# Mutating a minibinder against YtxJ

The target is the bacillithiol system protein YtxJ.

Target sequence: MGFLDIFKTPRDIAKEEIVEVPWHVLGKMDQLDEIVEESKTKPIAIFKHSTRCGISRGVLKLLEKNYNLTDEQLKLYYLDLIQNRDISNEIASRFKVNHESPQMIVIKNGAVVHHDSHHSIEASHLEKFI

Starting binder sequence: GKEEFIKRYKEKIKYILSKLSEDEIAKILYEDFGSSSARIFEIAMSGDEEEAFKEAEENNPYFIDDLEDFVKELKQ

Computed backbone of the complex, before any changes:
């Protein structure tokens, strides 16, 4: 009988040492209007991720490892490209940015002020907008 | 290099074309892998594989890895 089953395993301990990134899920089209409004008071970043793309998975891991911003400094959105192709297409059209996977887009005052794709995506690049 | 790129492209694209039309491939590459991957594919399919290699080196050096991921999805 395992009354100690609630004790943490080595995997559980390692998991607790990971700094949680304050992801906001972008999954509805009307959130793009909210993002434009929010960008008037603080920088908004959208990270576009494809679960079919190995480069995208690797970039995500490195981004999460190095991310150190708070919601007060910058609001970070996650977009699953496979589930939300319509939103991805609208971002490219509305904000006039060529679609890539992975891609990081920074928005201020309703306009894109920065974008990185593939391995040029780095958490440190966001620091210049706060 | 160039010769290895063309060799790997031909291997992967032969398999993918056995399953999908060019238009279907271009659409999936654009939506799931990005506009750079779709553009490189379109250049290569127009018969200019050397220009496709140059485009890949400049704008998406991981294009062949994208094709490999595409093949894995099709085999699943």
């Amino acid at each position: 009988m395992g009354f100690l089953d609630i004790f943490k395993t080595p995997r559980d301990i390692a998991k607790e040492e990971i700094v949680e990134v304050p992801w906001h899920v972008l999954g509805k089209m009307d959130q793009l209007d909210e993002i434009v409004e929010e960008s008037k008071t603080k920088p908004i970043a959208i990270f576009k991720h494809s679960t079919r793309c190995g480069i995208s998975r690797g970039v995500l891991k490195l981004l999460e490892k190095n991310y150190n911003l708070t919601d007060e400094q910058l609001k970070l959105y996650y977009l699953d490209l496979i589930q939300n192709r319509d939103i991805s297409n609208e971002i490219a059209s509305r904000f006039k940015v060529n679609h890539e996977s992975p891609q990081m887009i920074v928005i201020k005052n309703g306009a894109v002020v920065h974008h990185d794709s593939h391995h040029s995506i780095e958490a440190s690049h966001l620091e210049k907008f706060i | 290099g160039k010769e290895e790129f063309i060799k790997r492209y031909k291997e992967k694209i032969k398999y993918i074309l056995s399953k999908l039309s060019e238009d279907e491939i271009a659409k999936i590459l654009y939506e799931d892998f990005g506009s750079s991957s779709a553009r490189i594919f379109e250049i290569a399919m127009s018969g200019d594989e050397e220009e496709a290699f140059k485009e890949a080196e400049e704008n998406n050096p991981y294009f062949i890895d994208d094709l490999e991921d595409f093949v894995k999805e099709l085999k699943q």

All structures and binding outcomes described here are computed predictions, not measurements.

## Y30V, D32W, F33M and S35R

Compared with the starting design, the predicted binding outcome for Y30V, D32W, F33M and S35R together is a loss. In the starting binder, Y30 rests against target H99, D32 forms salt bridges with target R52 and R85, F33 lies against target R52 and C53, and S35 hydrogen-bonds to target H99 and E100.

The variant cannot be placed reliably on the target. Removing an acid and adding a base near an arginine-rich patch may hurt, but no single mutation can be blamed. The starting design stays.

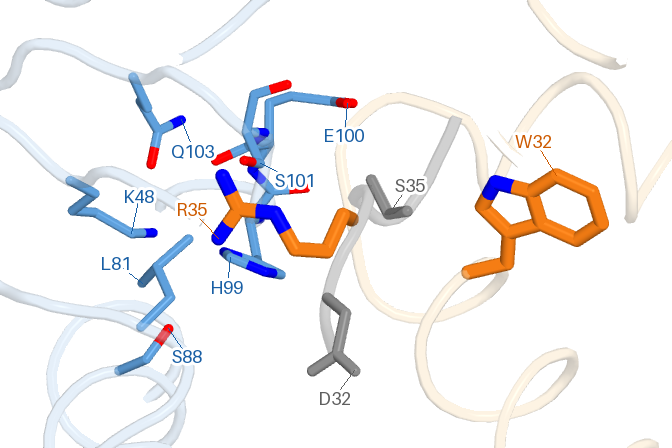
D32W and S35R laid onto the earlier pose, with old side chains gray, new ones orange and target residues, including L81, H99 and E100, blue. These views use one predicted model apiece and draw its polar contacts as dashes; the text counts only contacts that most of the models share.

## S35A

With S35A, affinity for the target is predicted to increase. Binder S35, in helix 3, hydrogen-bonds through its hydroxyl to target E100 and the backbone of target H99. Alanine gives up both bonds and keeps only the backbone-to-backbone bond with H99.

The contacts do not explain the gain, though alanine's preference for helices may contribute. S35A is carried forward.

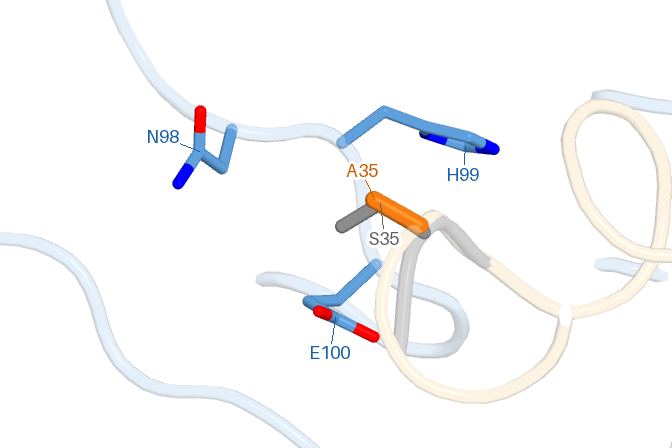
S35A beside target N98, H99 and E100.

## D69N

D69N leaves the binder's modelled hold looser than that of the best design so far. Binder D69, in helix 5, hydrogen-bonds to the backbone of target G54, while the asparagine variant has no dependable bound position. The two side chains are similar in size, so the charged carboxylate may simply be the better partner for a backbone NH. D69 stays.

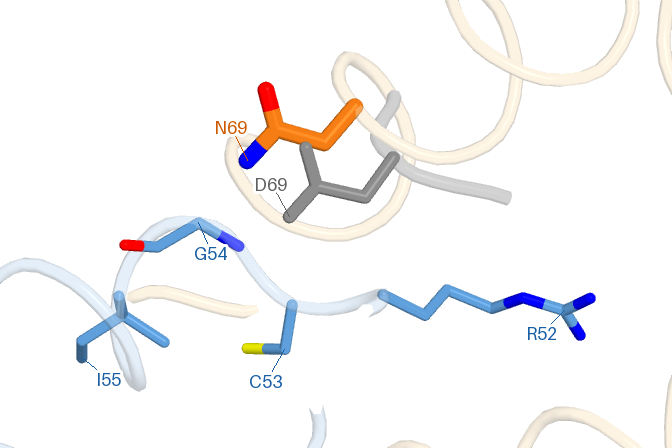
D69N beside target R52, C53, G54 and I55.

## Y30T, D32T, A35H and D65Y

Y30T, D32T, A35H and D65Y on the binder: predicted binding is far down against the best design so far. Beforehand, binder Y30 and A35 engage target H99, D32 pairs with target R52 and R85, and D65 only grazes target I55.

How the variant would sit is unclear. Losing the ring at 30 and the charge at 32 are plausible costs, but their effects cannot be separated from the others. All four are dropped.

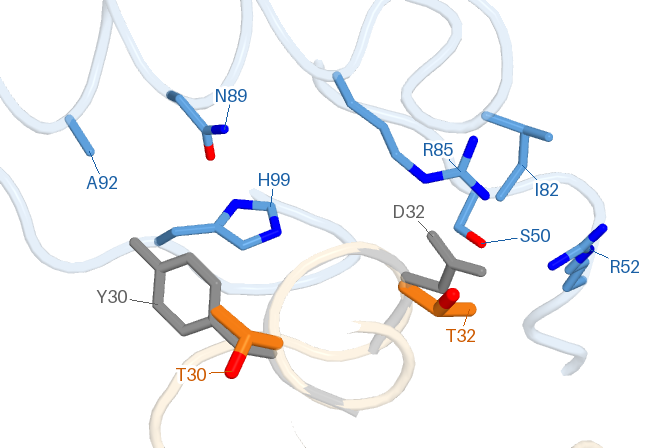
D32T and Y30T laid onto the earlier pose, near target R52, I82, R85 and H99.

## F33K

The computed outcome for F33K, relative to the best design so far, is a large loss. Binder F33, in helix 2, sets its ring against target R52 and C53, and with lysine no convincing complex emerges. Lysine lacks the flat, nonpolar face that probably suits this spot, and its positive charge may also repel R52. F33 stays.

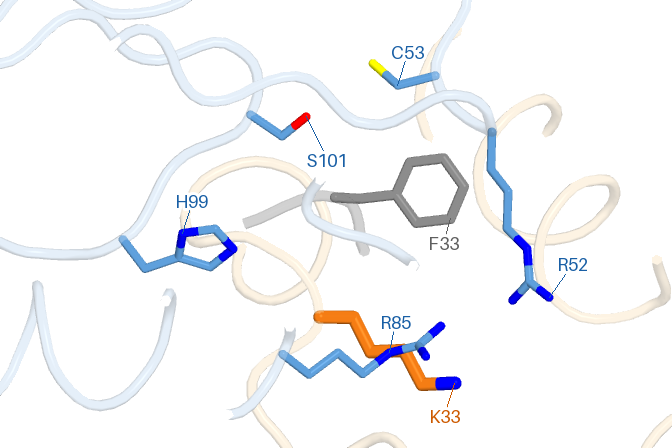
F33K laid onto the earlier pose, near target R52, C53 and S101.

## S36R

With S36R, affinity is expected to decrease. Binder S36, in helix 3, hydrogen-bonds to target E100 through both its backbone and its side chain. Arginine might seem a natural partner for glutamate, yet the variant's placement is uncertain. A short hydroxyl probably fits this close approach better than a long, flexible side chain does. The serine is kept.

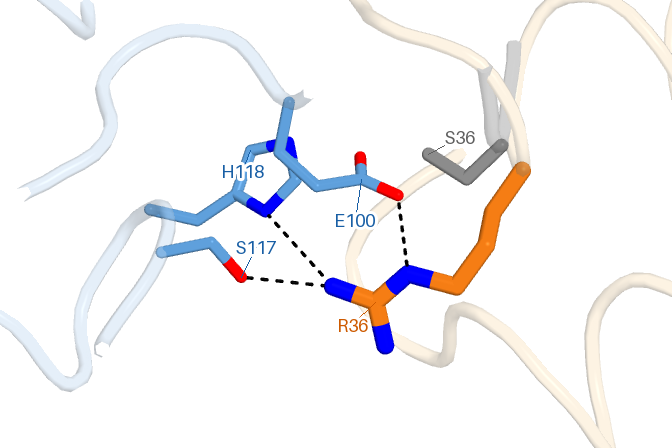
S36R near target E100, S117 and H118.

## N60Y

N60Y makes the predicted grip tighter than that of the best design so far. Binder position 60 lies in a loop and touches target H118 both before and after. Tyrosine offers the histidine a broad aromatic surface, which may improve the packing.

Other contacts shift too. Binder D32 leaves target I82, bonds to target S50 through its side chain instead of its backbone, and gains a backbone bond to target S101. Binder F33 trades target R52 for I55. N60Y is carried forward alongside S35A.

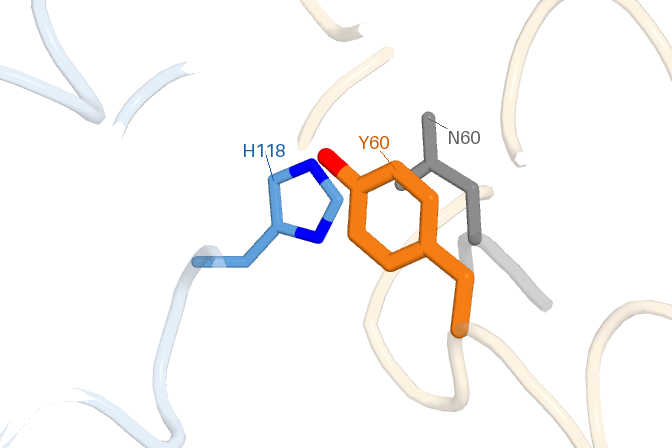
N60Y beside target H118.

## D32A, F33Y, D66E and E73S

D32A, F33Y, D66E and E73S together send predicted binding sharply down. In the best design so far, binder D32 pairs with target R52 and R85, and F33 nestles against target C53 and I55. In helix 5, binder D66 contacts target I55 and H119, while E73 hydrogen-bonds to the backbone of target G54.

The variant yields no trustworthy arrangement. Alanine cannot form the salt bridges, which may matter, but the other mutations could also contribute. None is kept.

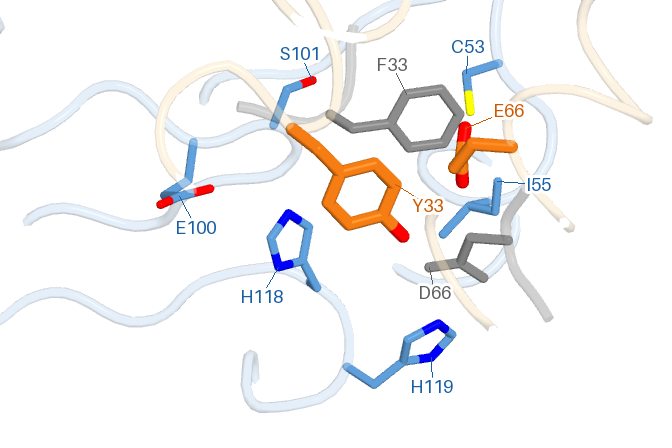
D66E and F33Y laid onto the earlier pose, near target C53, I55, H118 and H119.

## L17K, A35S, R39K and F70L

Against the best design so far, the predicted result of L17K, A35S, R39K and F70L is a gain. Restoring binder S35 brings back its side-chain hydrogen bonds to target E100 and the H99 backbone. Binder positions 17, 39 and 70, in helices 1, 3 and 5, make no lasting target contact before or after. Binder D32 and F33 also reverse their recent shifts, returning to target I82 and R52 respectively.

Alanine did better than serine when position 35 changed alone, so the restored bonds cannot simply take the credit. The other mutations may act through the binder's fold. All four are carried forward with N60Y.

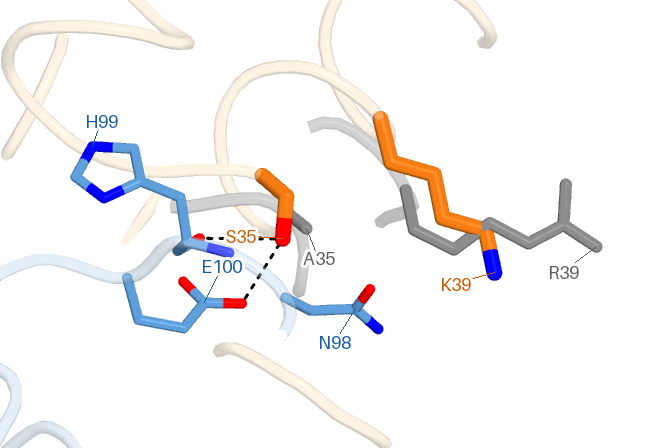
A35S and R39K, with target N98, H99 and E100.

## I28K, D32E, S35N and Y62F

With I28K, D32E, S35N and Y62F, affinity is predicted to fall steeply. Binder I28 only brushes target R52, and lysine puts a like charge beside it. Binder E32 retains both salt bridges but loses the backbone bond to target S50, and neither it nor binder F33 now packs against R52. Binder N35 keeps the backbone pairing with target H99 but lacks serine's side-chain bonds, while F62 still touches target I55 and H119.

A disturbed fit around R52 is a reasonable guess, though no mutation is isolated. The set is dropped.

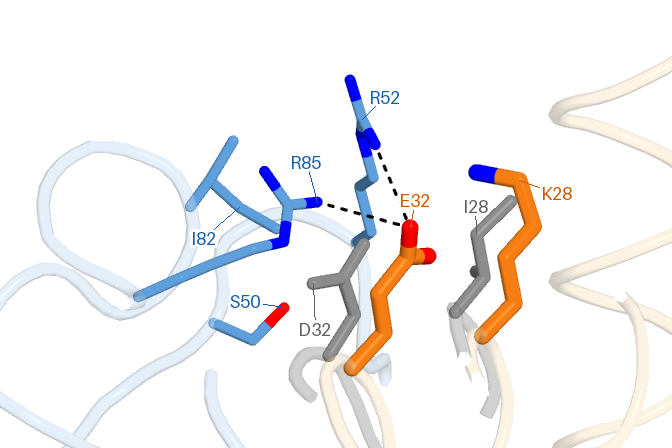
D32E and I28K near target S50, R52, I82 and R85.

## I16L

I16L leaves the computed hold much looser than that of the best design so far. Binder position 16, in helix 1, has no persistent target contact with either side chain. Elsewhere, binder D32 exchanges its contacts with target S50 and I82 for a backbone bond to S101. Binder F33 leaves target R52 and bonds to H118, and binder D66 settles against target I55.

Similar shifts accompanied the favorable N60Y, so they do not explain this loss. Altered packing within the binder is one possibility. I16 stays.

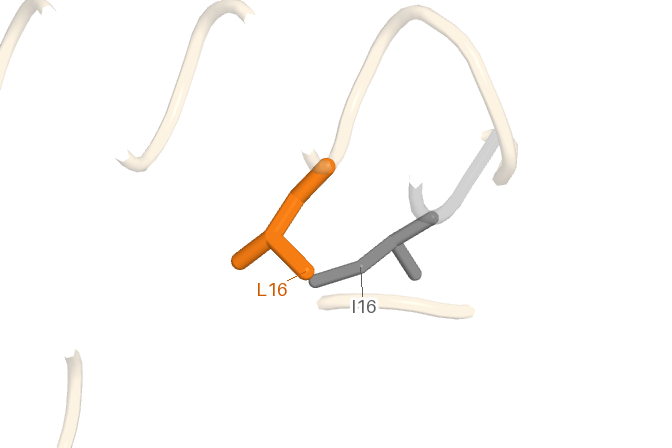
I16L, with no target residue close enough to draw.

## D32T

D32T on the binder: modelled binding is far below the best design so far. Binder D32, in helix 2, bridges target R52 and R85, rests on I82 and bonds through its backbone to S50. With threonine, the binder finds no well-defined position. This mutation stands alone, so position 32 clearly matters to the prediction, probably because a neutral, branched side chain cannot satisfy the arginines. D32 stays.

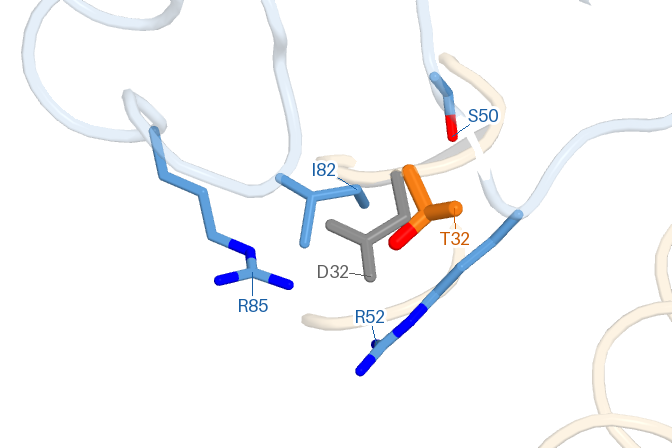
D32T laid onto the earlier pose, near target S50, R52, I82 and R85.

## K54E

The predicted outcome for K54E is a large loss relative to the best design so far. Binder position 54, in helix 4, makes no consistent contact with the target as either residue. Binder D32 again loses target I82 and switches its backbone bond from target S50 to S101.

The contacts offer no clear explanation, although reversing a charge could upset the binder's own electrostatics. K54 is retained.

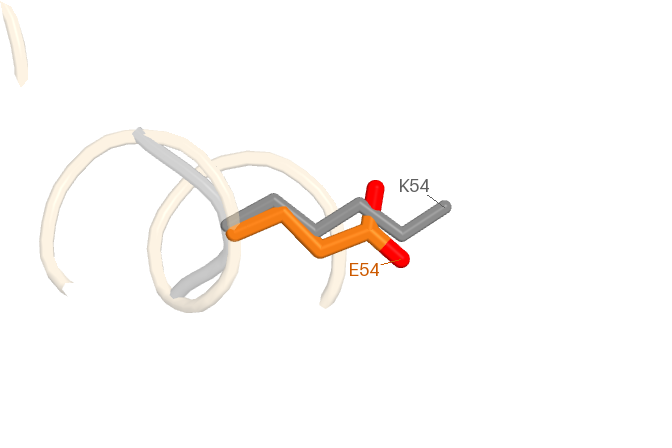
K54E, with no target residue near enough to show.

## E31N, F33N, S35H and S36N

With E31N, F33N, S35H and S36N, affinity is expected to drop sharply. Binder E31 forms a salt bridge with target R85 and hydrogen-bonds to N89 and H99. Binder F33 covers target R52 and C53, and both serines bond to target E100.

The variant has no reliable binding geometry. It removes a charge, a ring and two hydroxyls at once, and any of these could contribute. None of the mutations is kept.

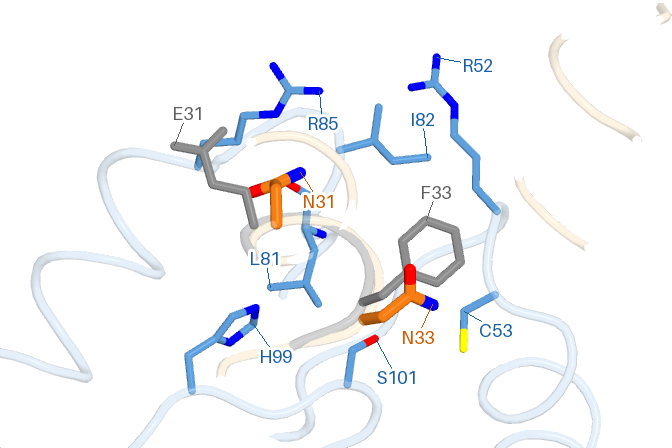
E31N and F33N near target R52, C53, R85 and H99.

## F33L

F33L makes the predicted grip far looser than that of the best design so far. Leucine still touches target R52 and C53 and even adds a backbone-to-backbone bond with target S101. However, binder S35 loses its hydrogen bond to target E100, and binder D69 loses its bond to target G54.

Taken with F33K, this suggests that being nonpolar is not enough here: the ring's size and shape may help seat the rest of the interface. F33 stays.

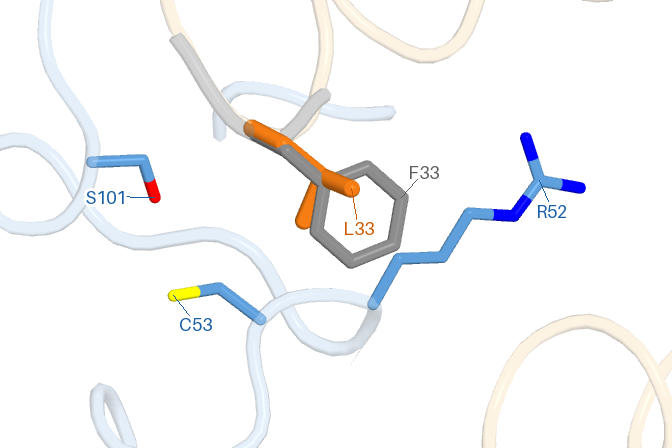
F33L beside target R52, C53 and S101.

## D32Y

D32Y takes computed binding far down from the best design so far. Binder D32 pairs with target R52 and R85, whereas the tyrosine variant cannot be positioned with confidence. Both a small and a large neutral replacement have now fared badly, which points to a need for negative charge, though tyrosine's bulk may add to the problem. D32Y is dropped.

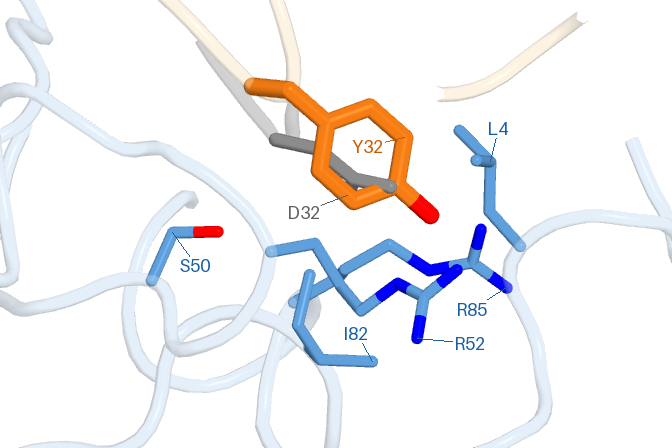
D32Y laid onto the earlier pose, near target S50, R52, I82 and R85.

## The final design: L17K, R39K, N60Y and F70L

The best design overall carries L17K, R39K, N60Y and F70L, with position 35 back at its original serine. It is predicted to bind far better than the starting design, and its interface is modelled with confidence.

Final binder sequence: GKEEFIKRYKEKIKYIKSKLSEDEIAKILYEDFGSSSAKIFEIAMSGDEEEAFKEAEENYPYFIDDLEDLVKELKQ

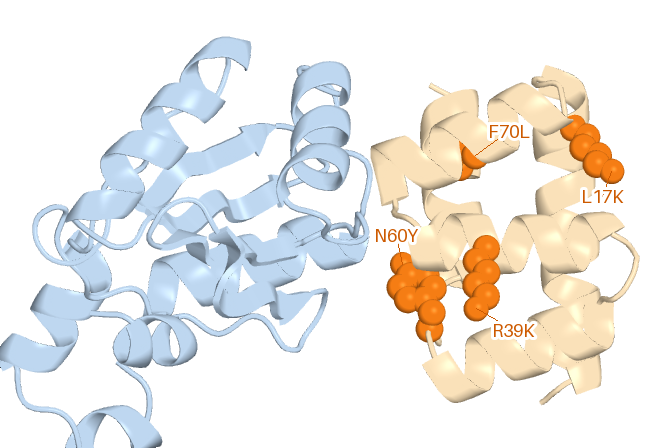
The whole final complex, with the target pale blue, the binder pale orange and side chains that differ from the start as orange spheres.

## What YtxJ wants from a binder

The predictions favor an interface centered on binder positions 30 to 36, with acids facing the target's arginines. Binder D32 pairs with target R52 and R85, supported by binder E31 at R85 and binder E73 at R52. Next door, position 33 does best as phenylalanine against target R52 and C53.

At target H99 and E100, the predictions favor small side chains that let the backbones approach: serine or alanine at binder position 35 and serine at 36, with binder Y30 resting on H99. Further out, they favor tyrosine at 60 against target H118 and aspartate at 69 for the backbone of target G54. Binder Y62 covers target I55 and H119, though it was never changed alone.

The changes to avoid are neutral residues at 32, loss of the ring at 33, arginine at 36, asparagine at 69 and, more tentatively, positive charge beside target R52. The predictions also favor keeping binder I16 and K54, since even positions with no steady hold on the target can be costly to change.